The target is a DUF2513 domain-containing protein.

Target sequence: MKLNEDCVRAVLLDVENEYQFGSFLHLKDFEESQSSKFSKEEIEYTIIRLEEAGFIIATIDWVNARPFYVSVGSLTWKGHEFLDNVRDSKVWSETKVVASKVGSVSLSMLATIASSVITKSLGLN

Starting antibody Fv, numbered sequentially along each chain: VH: EVQLVQSGAEVKKPGSSVKVSCKASGGSFSNSIISWVRQAPGQGLEWMGVIKVDQDLTNYAQKFQGRVTITADESTSTAYMELSSLRSEDTAVYYCARIDILTKDRGQPYWGQGTLVTVSS VL: NFMLTQPHSVSESPGKTVTISCTRSSGDIRRNAVQWYQQRPGSAPTTVIYEFKKRPSGVPDRFSGSIDSSSNSASLTISGLKTEDEADYYCQSREHKSPRAVFGGGTKLTVL

Here is the predicted structure of the unmutated complex.
Amino acid sequence: MKLNEDCVRAVLLDVENEYQFGSFLHLKDFEESQSSKFSKEEIEYTIIRLEEAGFIIATIDWVNARPFYVSVGSLTWKGHEFLDNVRDSKVWSETKVVASKVGSVSLSMLATIASSVITKSLGLN
Amino acid sequence: EVQLVQSGAEVKKPGSSVKVSCKASGGSFSNSIISWVRQAPGQGLEWMGVIKVDQDLTNYAQKFQGRVTITADESTSTAYMELSSLRSEDTAVYYCARIDILTKDRGQPYWGQGTLVTVSS
Amino acid sequence: NFMLTQPHSVSESPGKTVTISCTRSSGDIRRNAVQWYQQRPGSAPTTVIYEFKKRPSGVPDRFSGSIDSSSNSASLTISGLKTEDEADYYCQSREHKSPRAVFGGGTKLTVL
Repeated sequence: MKLNEDCVRAVLLDVENEYQFGSFLHLKDFEESQSSKFSKEEIEYTIIRLEEAGFIIATIDWVNARPFYVSVGSLTWKGHEFLDNVRDSKVWSETKVVASKVGSVSLSMLATIASSVITKSLGLN
Repeated sequence: EVQLVQSGAEVKKPGSSVKVSCKASGGSFSNSIISWVRQAPGQGLEWMGVIKVDQDLTNYAQKFQGRVTITADESTSTAYMELSSLRSEDTAVYYCARIDILTKDRGQPYWGQGTLVTVSS
Repeated sequence: NFMLTQPHSVSESPGKTVTISCTRSSGDIRRNAVQWYQQRPGSAPTTVIYEFKKRPSGVPDRFSGSIDSSSNSASLTISGLKTEDEADYYCQSREHKSPRAVFGGGTKLTVL
């Protein structure tokens, strides 16, 4: 399954907006979010990859190599830093344009593109 | 409202099997995670296993692997736990517990009333 | 793979506050949600706290849950104790990356 960059941003925003210390978000919370326009499979895949990449703290229970139960805690420091770069809709729009030209985009590449877009938008060149 | 109603008490002989039912109402049964937990007289709670209904995925405690089978029937909104090769040590109250993953209280466990299974000669 | 350790018993007078601890022997307690169950004699368990601190509808707000990462523990606090709170209390969590559940040994609360 291909990583959907809009889903990445939407999941991170949902975690930031909805997280409370000592509680969890569930897969359904992301499905019900106003920012969610993605299939259950896309949301689940995105959560798995964001946890693997260290952007969020999540617990994914596995049975027979299938997700059994998914719960999401908080953003990590790395997740906060990334989200701060892509929160602005102009930055995000430009980041998506650059990412779409590659056809396949890692989270580390999205972070690099977003940082570059911010530097340009601030006129620091 | 989520409710779980279990089958009635049973008296069994050693070496036989027992099948306890757990009928769910409220929420969506397909989106349930149902656990089975037992409690021997005067003892604490012991986890036996779990089923995720929509995917028919099960996981069992090692102690019961090979003797326990957990199933679900979506048409009747009923989960089952079958324990075979019964011993006197299996005398306990057997509980089902349900998490509905779609309600506003998702993640909240709800308990059945319990089923006493007595294994005696 | 891990154990949850609770005190065997606690007691306190009506109107006072008790705290029941639940210490996880290995793995970070924050990774897997902790539930608290109340079981009165002869009755099925009922959920009083889930996901560390959430209260089911109908559970009084004098029941609260907390965690302490430095001691790798969760706690159930009951303020304004009533005689009806006399029960066994169990904590429960899961193994990391597995649906396998582990219960604490239980705590008998006596309200004197």

All structures here, and all verdicts on whether a mutation helps, harms or preserves binding, are computed rather than measured.

## Trial 1: Heavy 33, light 32 and 98

Problem: Compared with the starting design, our first reference, does heavy I33V + light N32L + light S98G improve binding?

Solution: No, predicted binding is on a par. The shorter heavy V33 keeps target F68 but loses Y69. Light L32 settles against target T59, while light G98 drops a backbone hydrogen bond to target D61. Gains and losses may cancel, and the reference stays.

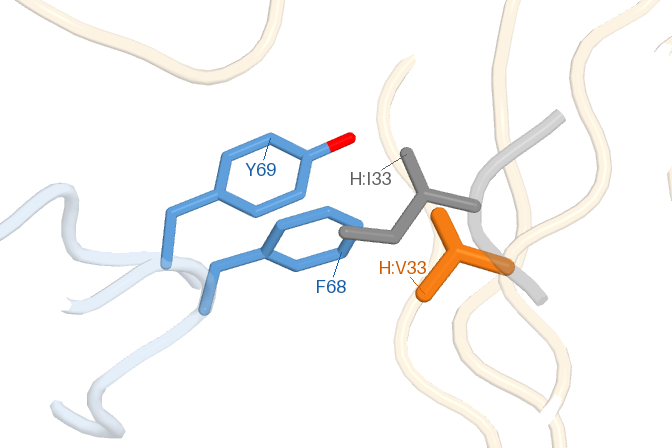
Heavy I33V beside target F68 and Y69, with the old side chain gray, the new one orange and target residues blue. The close-ups each come from a single predicted structure, whose polar contacts are dashed; the discussion ignores those that don't recur across predictions.

## Trial 2: Light 97

Problem: What does light K97G do to affinity?

Solution: It leaves predicted affinity about unchanged and is not kept. The hydrogen bond to target W62 runs from backbone to backbone, so glycine can make it too.

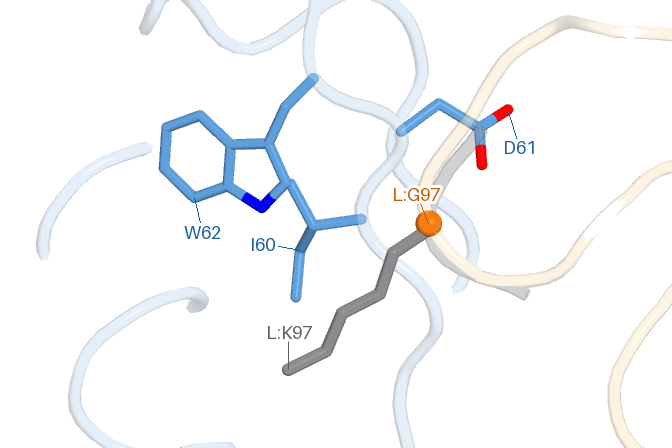
Light K97G with target I60, D61 and W62.

## Trial 3: Light 32

Problem: With light N32H, is binding tightened or loosened?

Solution: Seemingly neither, in the prediction. Histidine, like asparagine, only grazes target F24 and T59. The reference stands.

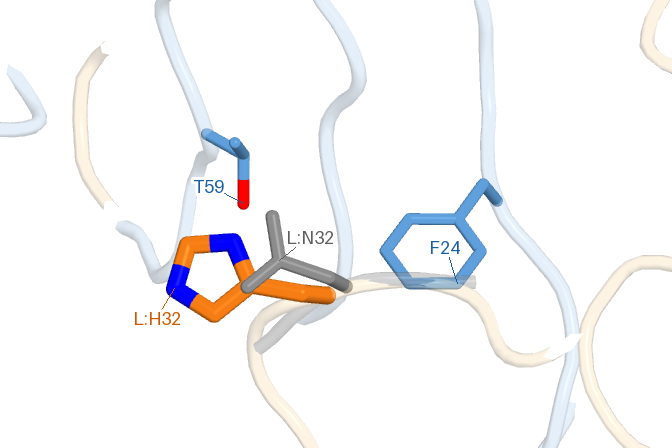
Light N32H near target F24 and T59.

## Trial 4: Heavy 101

Problem: Does heavy I101L strengthen or weaken the complex?

Solution: It strengthens the modelled complex, giving a new reference. Isoleucine hardly reaches target K28 and Y69, whereas leucine rests against Y69. Moving the branch one carbon outward probably fits the hydrophobic side chain better to that ring.

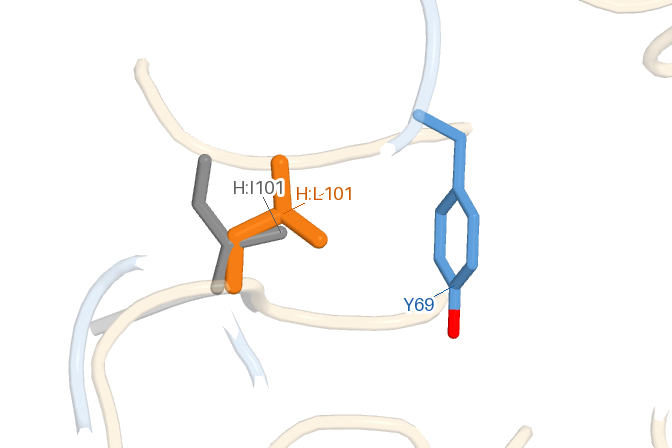
Heavy I101L beside target Y69.

## Trial 5: Heavy 55

Problem: Is the binder improved by heavy Q55K?

Solution: It appears not; predicted binding worsens sharply, and the reference stays. Glutamine just brushes target R66 and P67. The lysine variant cannot be placed reliably on the target, so contacts offer no explanation.

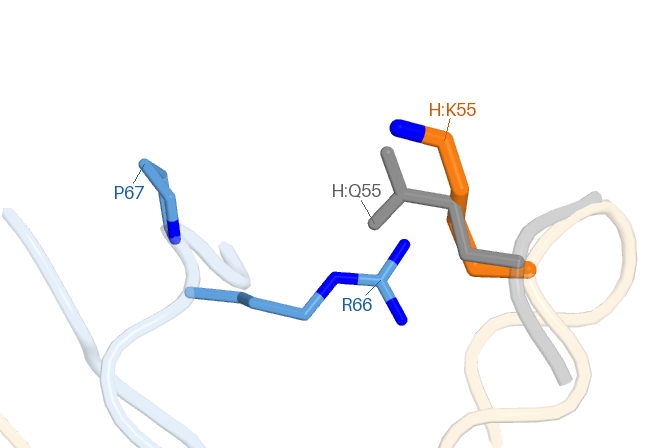
Heavy Q55K with target R66 and P67.

## Trial 6: Light 33, 51 and 98

Problem: Is light A33F + light E51I + light S98Y bad news for binding?

Solution: Yes, the prediction is very bad news, and the set is dropped. Light F33 reaches beyond target F24 to Y69 and S71. Light I51 stays against target F24 but cannot make glutamate's hydrogen bond to H26. Light Y98 preserves the backbone bond to target D61. The missing polar bond or crowding by phenylalanine could be responsible.

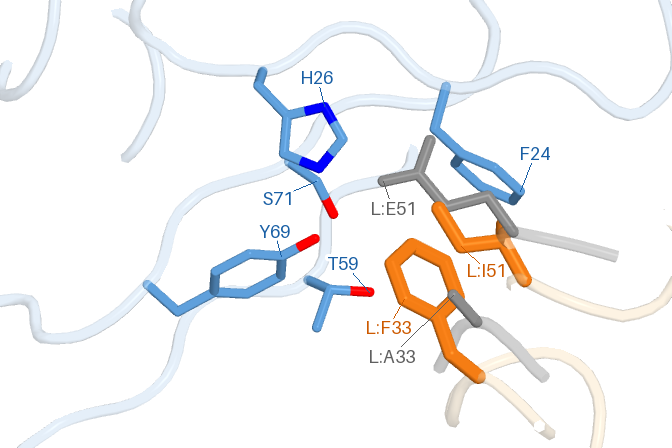
Light A33F + light E51I among target F24, H26, Y69 and S71.

## Trial 7: Heavy 55 and 102, light 97

Problem: Against the reference, does heavy Q55K + heavy L102D + light K97G improve binding?

Solution: Yes, predicted binding improves, and this becomes the reference. Heavy K55 forms a salt bridge with target E44 and a hydrogen bond to the P67 backbone. Heavy D102 keeps leucine's contact with target K28 and adds a salt bridge to it. Light G97 holds the backbone bond to target W62, while heavy N31 and D54 newly engage target K40.

Charge pairing plausibly helps, but no mutation earns sole credit. Alone, heavy Q55K fares much worse and light K97G is neutral, so context seems to matter.

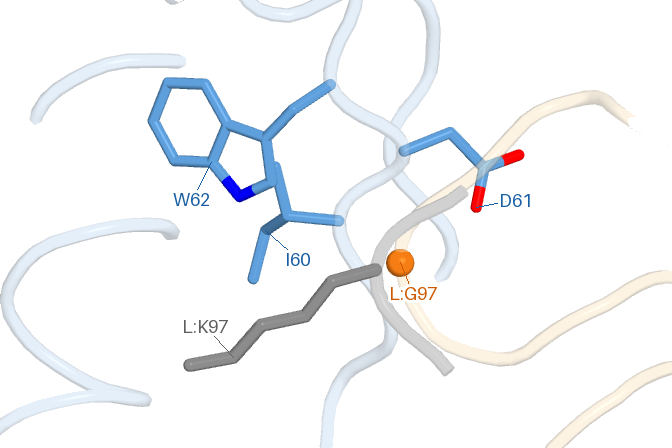
Light K97G alongside target I60, D61 and W62.

## Trial 8: Heavy 33, 55 and 106

Problem: What does heavy I33N + heavy K55R + heavy R106W do to affinity?

Solution: It lowers predicted affinity, so the reference holds. Heavy R55 reproduces lysine's contacts, but heavy N33 loses target Y69. Heavy W106 lies against target H26 and Y69, giving up arginine's salt bridges to D29 and E32. Removing that charge beside an acidic patch is a likely cost, even though heavy K104 picks up target E32.

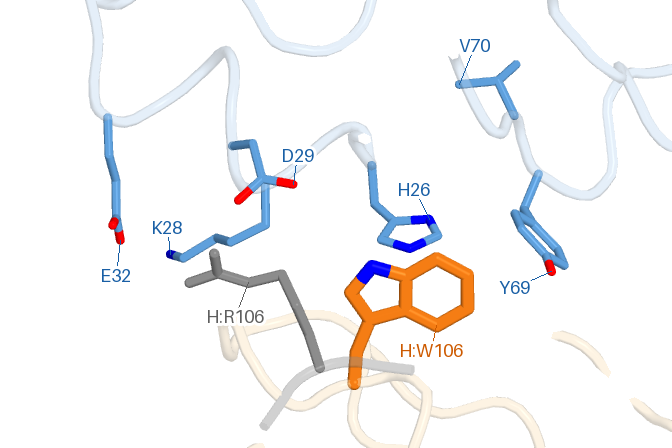
Heavy R106W with target H26, D29, E32 and Y69.

## Trial 9: Heavy 59, light 31 and 53

Problem: With heavy N59H + light R31K + light K53R, is binding tightened or loosened?

Solution: Neither, by the look of the prediction, and none is kept. Heavy H59 makes fuller contact with target V63. The light mutations conserve both charge and hydrogen bonding, to target T59 and the F21 backbone respectively, which may be why little changes.

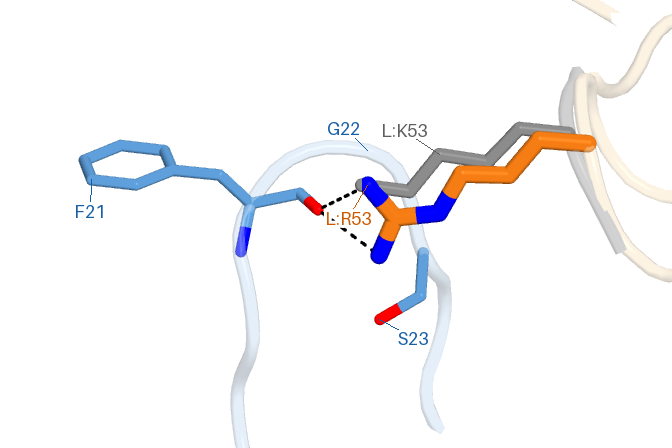
Light K53R beside target F21, G22 and S23.

## Trial 10: Heavy 33 and 107, light 52

Problem: Does heavy I33V + heavy G107D + light F52P strengthen or weaken the complex?

Solution: It greatly weakens the modelled complex and is discarded. Heavy V33 again loses target Y69, and light P52 touches target G22 instead of F24. Heavy D107 gains a hydrogen bond to target H26, but neighbouring heavy R106 loses target K28 and E32. Since heavy I33V is tolerated in trial 1, suspicion falls on the lost aromatic contact with F24 and the disturbed arginine.

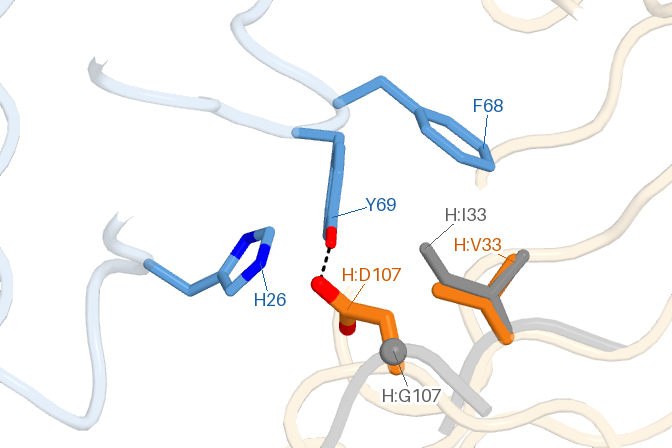
Heavy I33V + heavy G107D with target H26, F68 and Y69.

## Trial 11: Light 97

Problem: Is the binder improved by light G97R?

Solution: It appears not; predicted binding hardly moves, so glycine stays. Arginine keeps the backbone bond to target W62 and also leans against that residue. Meanwhile heavy D102 loses its salt bridge with target K28, perhaps offsetting the gain.

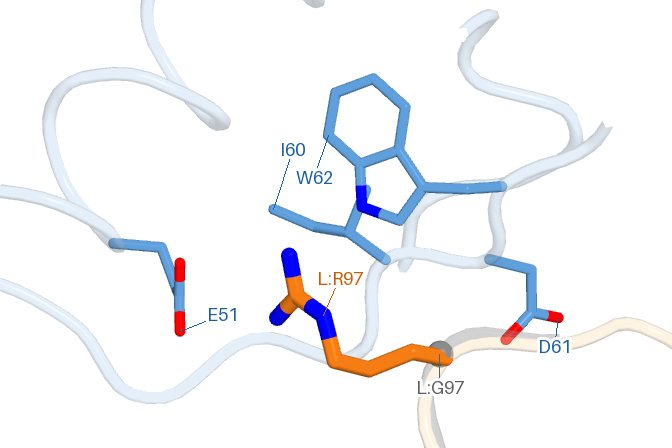
Light G97R near target E51, D61 and W62.

## Trial 12: Heavy 52, light 33 and 94

Problem: Is heavy K52N + light A33P + light R94K bad news for binding?

Solution: No, the prediction is neither good nor bad, and the reference remains. Heavy N52 removes a positive charge near target K40 and hydrogen-bonds to the F68 backbone. Light P33 still meets target F24, and light K94 still pairs with target D61. The contacts don't explain why easing the apparent repulsion brings no net gain.

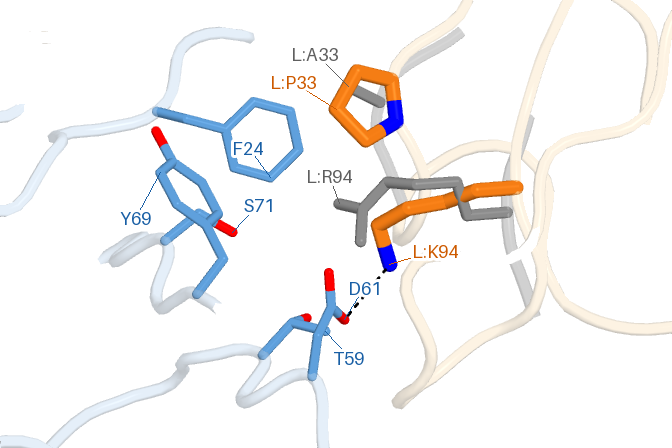
Light R94K + light A33P with target F24, T59 and D61.

## Trial 13: Heavy 55

Problem: Compared with the reference, does heavy K55Y improve binding?

Solution: No, predicted binding declines, and lysine stays. Tyrosine lies against target R66 but forfeits the salt bridge to E44 and the hydrogen bond to the P67 backbone. In this background, packing seems a poor substitute for those polar links.

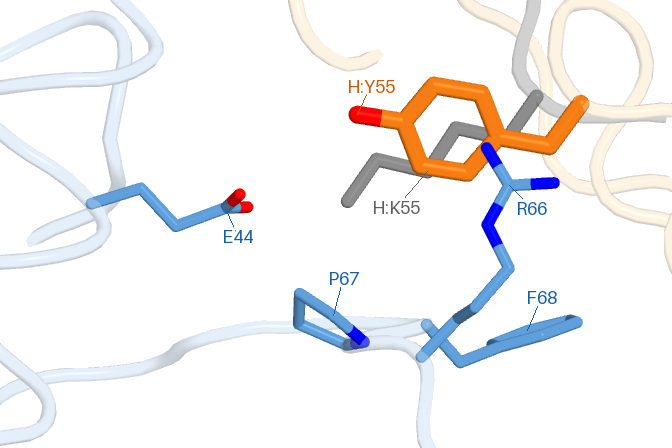
Heavy K55Y among target E44, R66 and P67.

## Trial 14: Heavy 55 and 102, light 97

Problem: What does heavy K55Q + heavy D102P + light G97K do to affinity?

Solution: It lowers predicted affinity steeply and is not adopted. Heavy Q55 loses the bonds to target E44 and P67, and heavy P102 leaves target K28 for H26. Light K97 bonds through its backbone to target D61 instead of W62, while heavy L101 slips off target Y69. This is the trial 4 design with proline at heavy 102, so a distorted loop may compound the lost salt bridges.

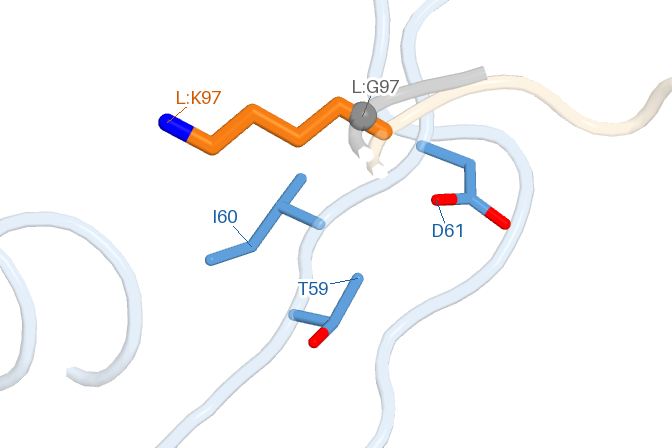
Light G97K beside target T59, I60 and D61.

## Trial 15: Heavy 106, light 97 and 98

Problem: With heavy R106K + light G97R + light S98G, is binding tightened or loosened?

Solution: Much loosened, by the look of the prediction, so the reference stays. Heavy K106 keeps the salt bridge to target D29 but not E32. Light R97 gains one with target E51, while light G98 loses its hydrogen bond to target D61. Both light mutations appear in neutral trials, which hints that arginine's reach matters at heavy 106, though that mutation is not isolated.

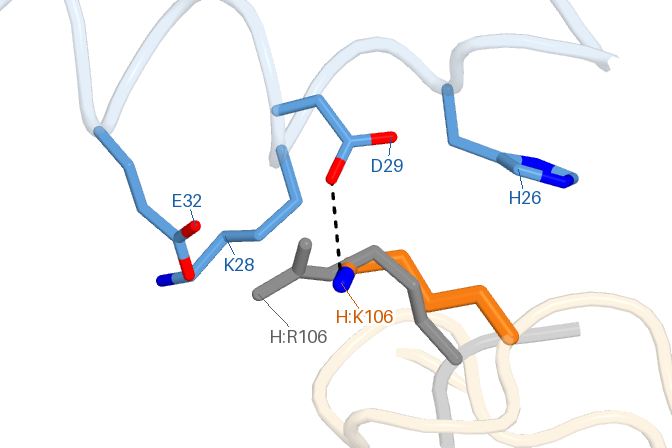
Heavy R106K with target H26, K28, D29 and E32.

## What this target wants

The best design comes from trial 7. It carries heavy Q55K + heavy I101L + heavy L102D + light K97G and is predicted to bind far better than the start.

Final sequence: VH: EVQLVQSGAEVKKPGSSVKVSCKASGGSFSNSIISWVRQAPGQGLEWMGVIKVDKDLTNYAQKFQGRVTITADESTSTAYMELSSLRSEDTAVYYCARIDLDTKDRGQPYWGQGTLVTVSS VL: NFMLTQPHSVSESPGKTVTISCTRSSGDIRRNAVQWYQQRPGSAPTTVIYEFKKRPSGVPDRFSGSIDSSSNSASLTISGLKTEDEADYYCQSREHGSPRAVFGGGTKLTVL

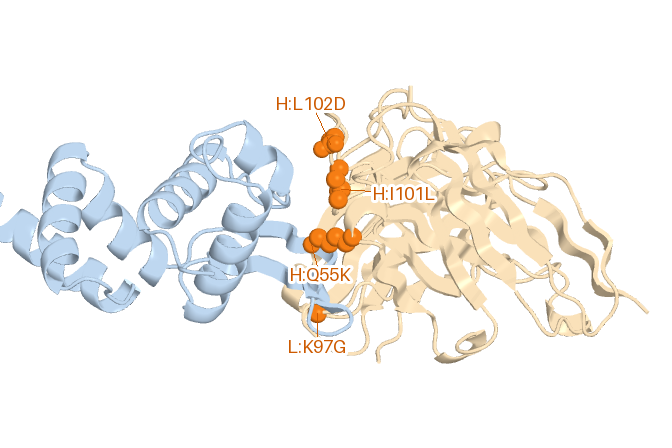
The final complex, with the target pale blue, the binder pale orange and side chains that differ from the start as orange spheres.

The predictions favor covering the target's aromatic residues. Leucine at heavy 101, against target Y69, is the clearest single gain. Heavy I33, V50 and L57 surround target F68, while light A33, E51 and F52 meet target F24.

They also favor complementary charges: heavy K55 for target E44, heavy D54 for target K40, heavy D102 for target K28, heavy R106 for target D29 and E32, and arginine or lysine at light 94 for target D61. Heavy K55 is favored only in designs that also carry heavy D102. Light 97 bonds through its backbone and tolerates glycine, lysine or arginine.

The predictions argue against tyrosine at heavy 55. Less certainly, because these mutations come in groups, they disfavor replacing heavy R106, putting proline at heavy 102 or light 52, and combining a bulky light 33 with a nonpolar light 51.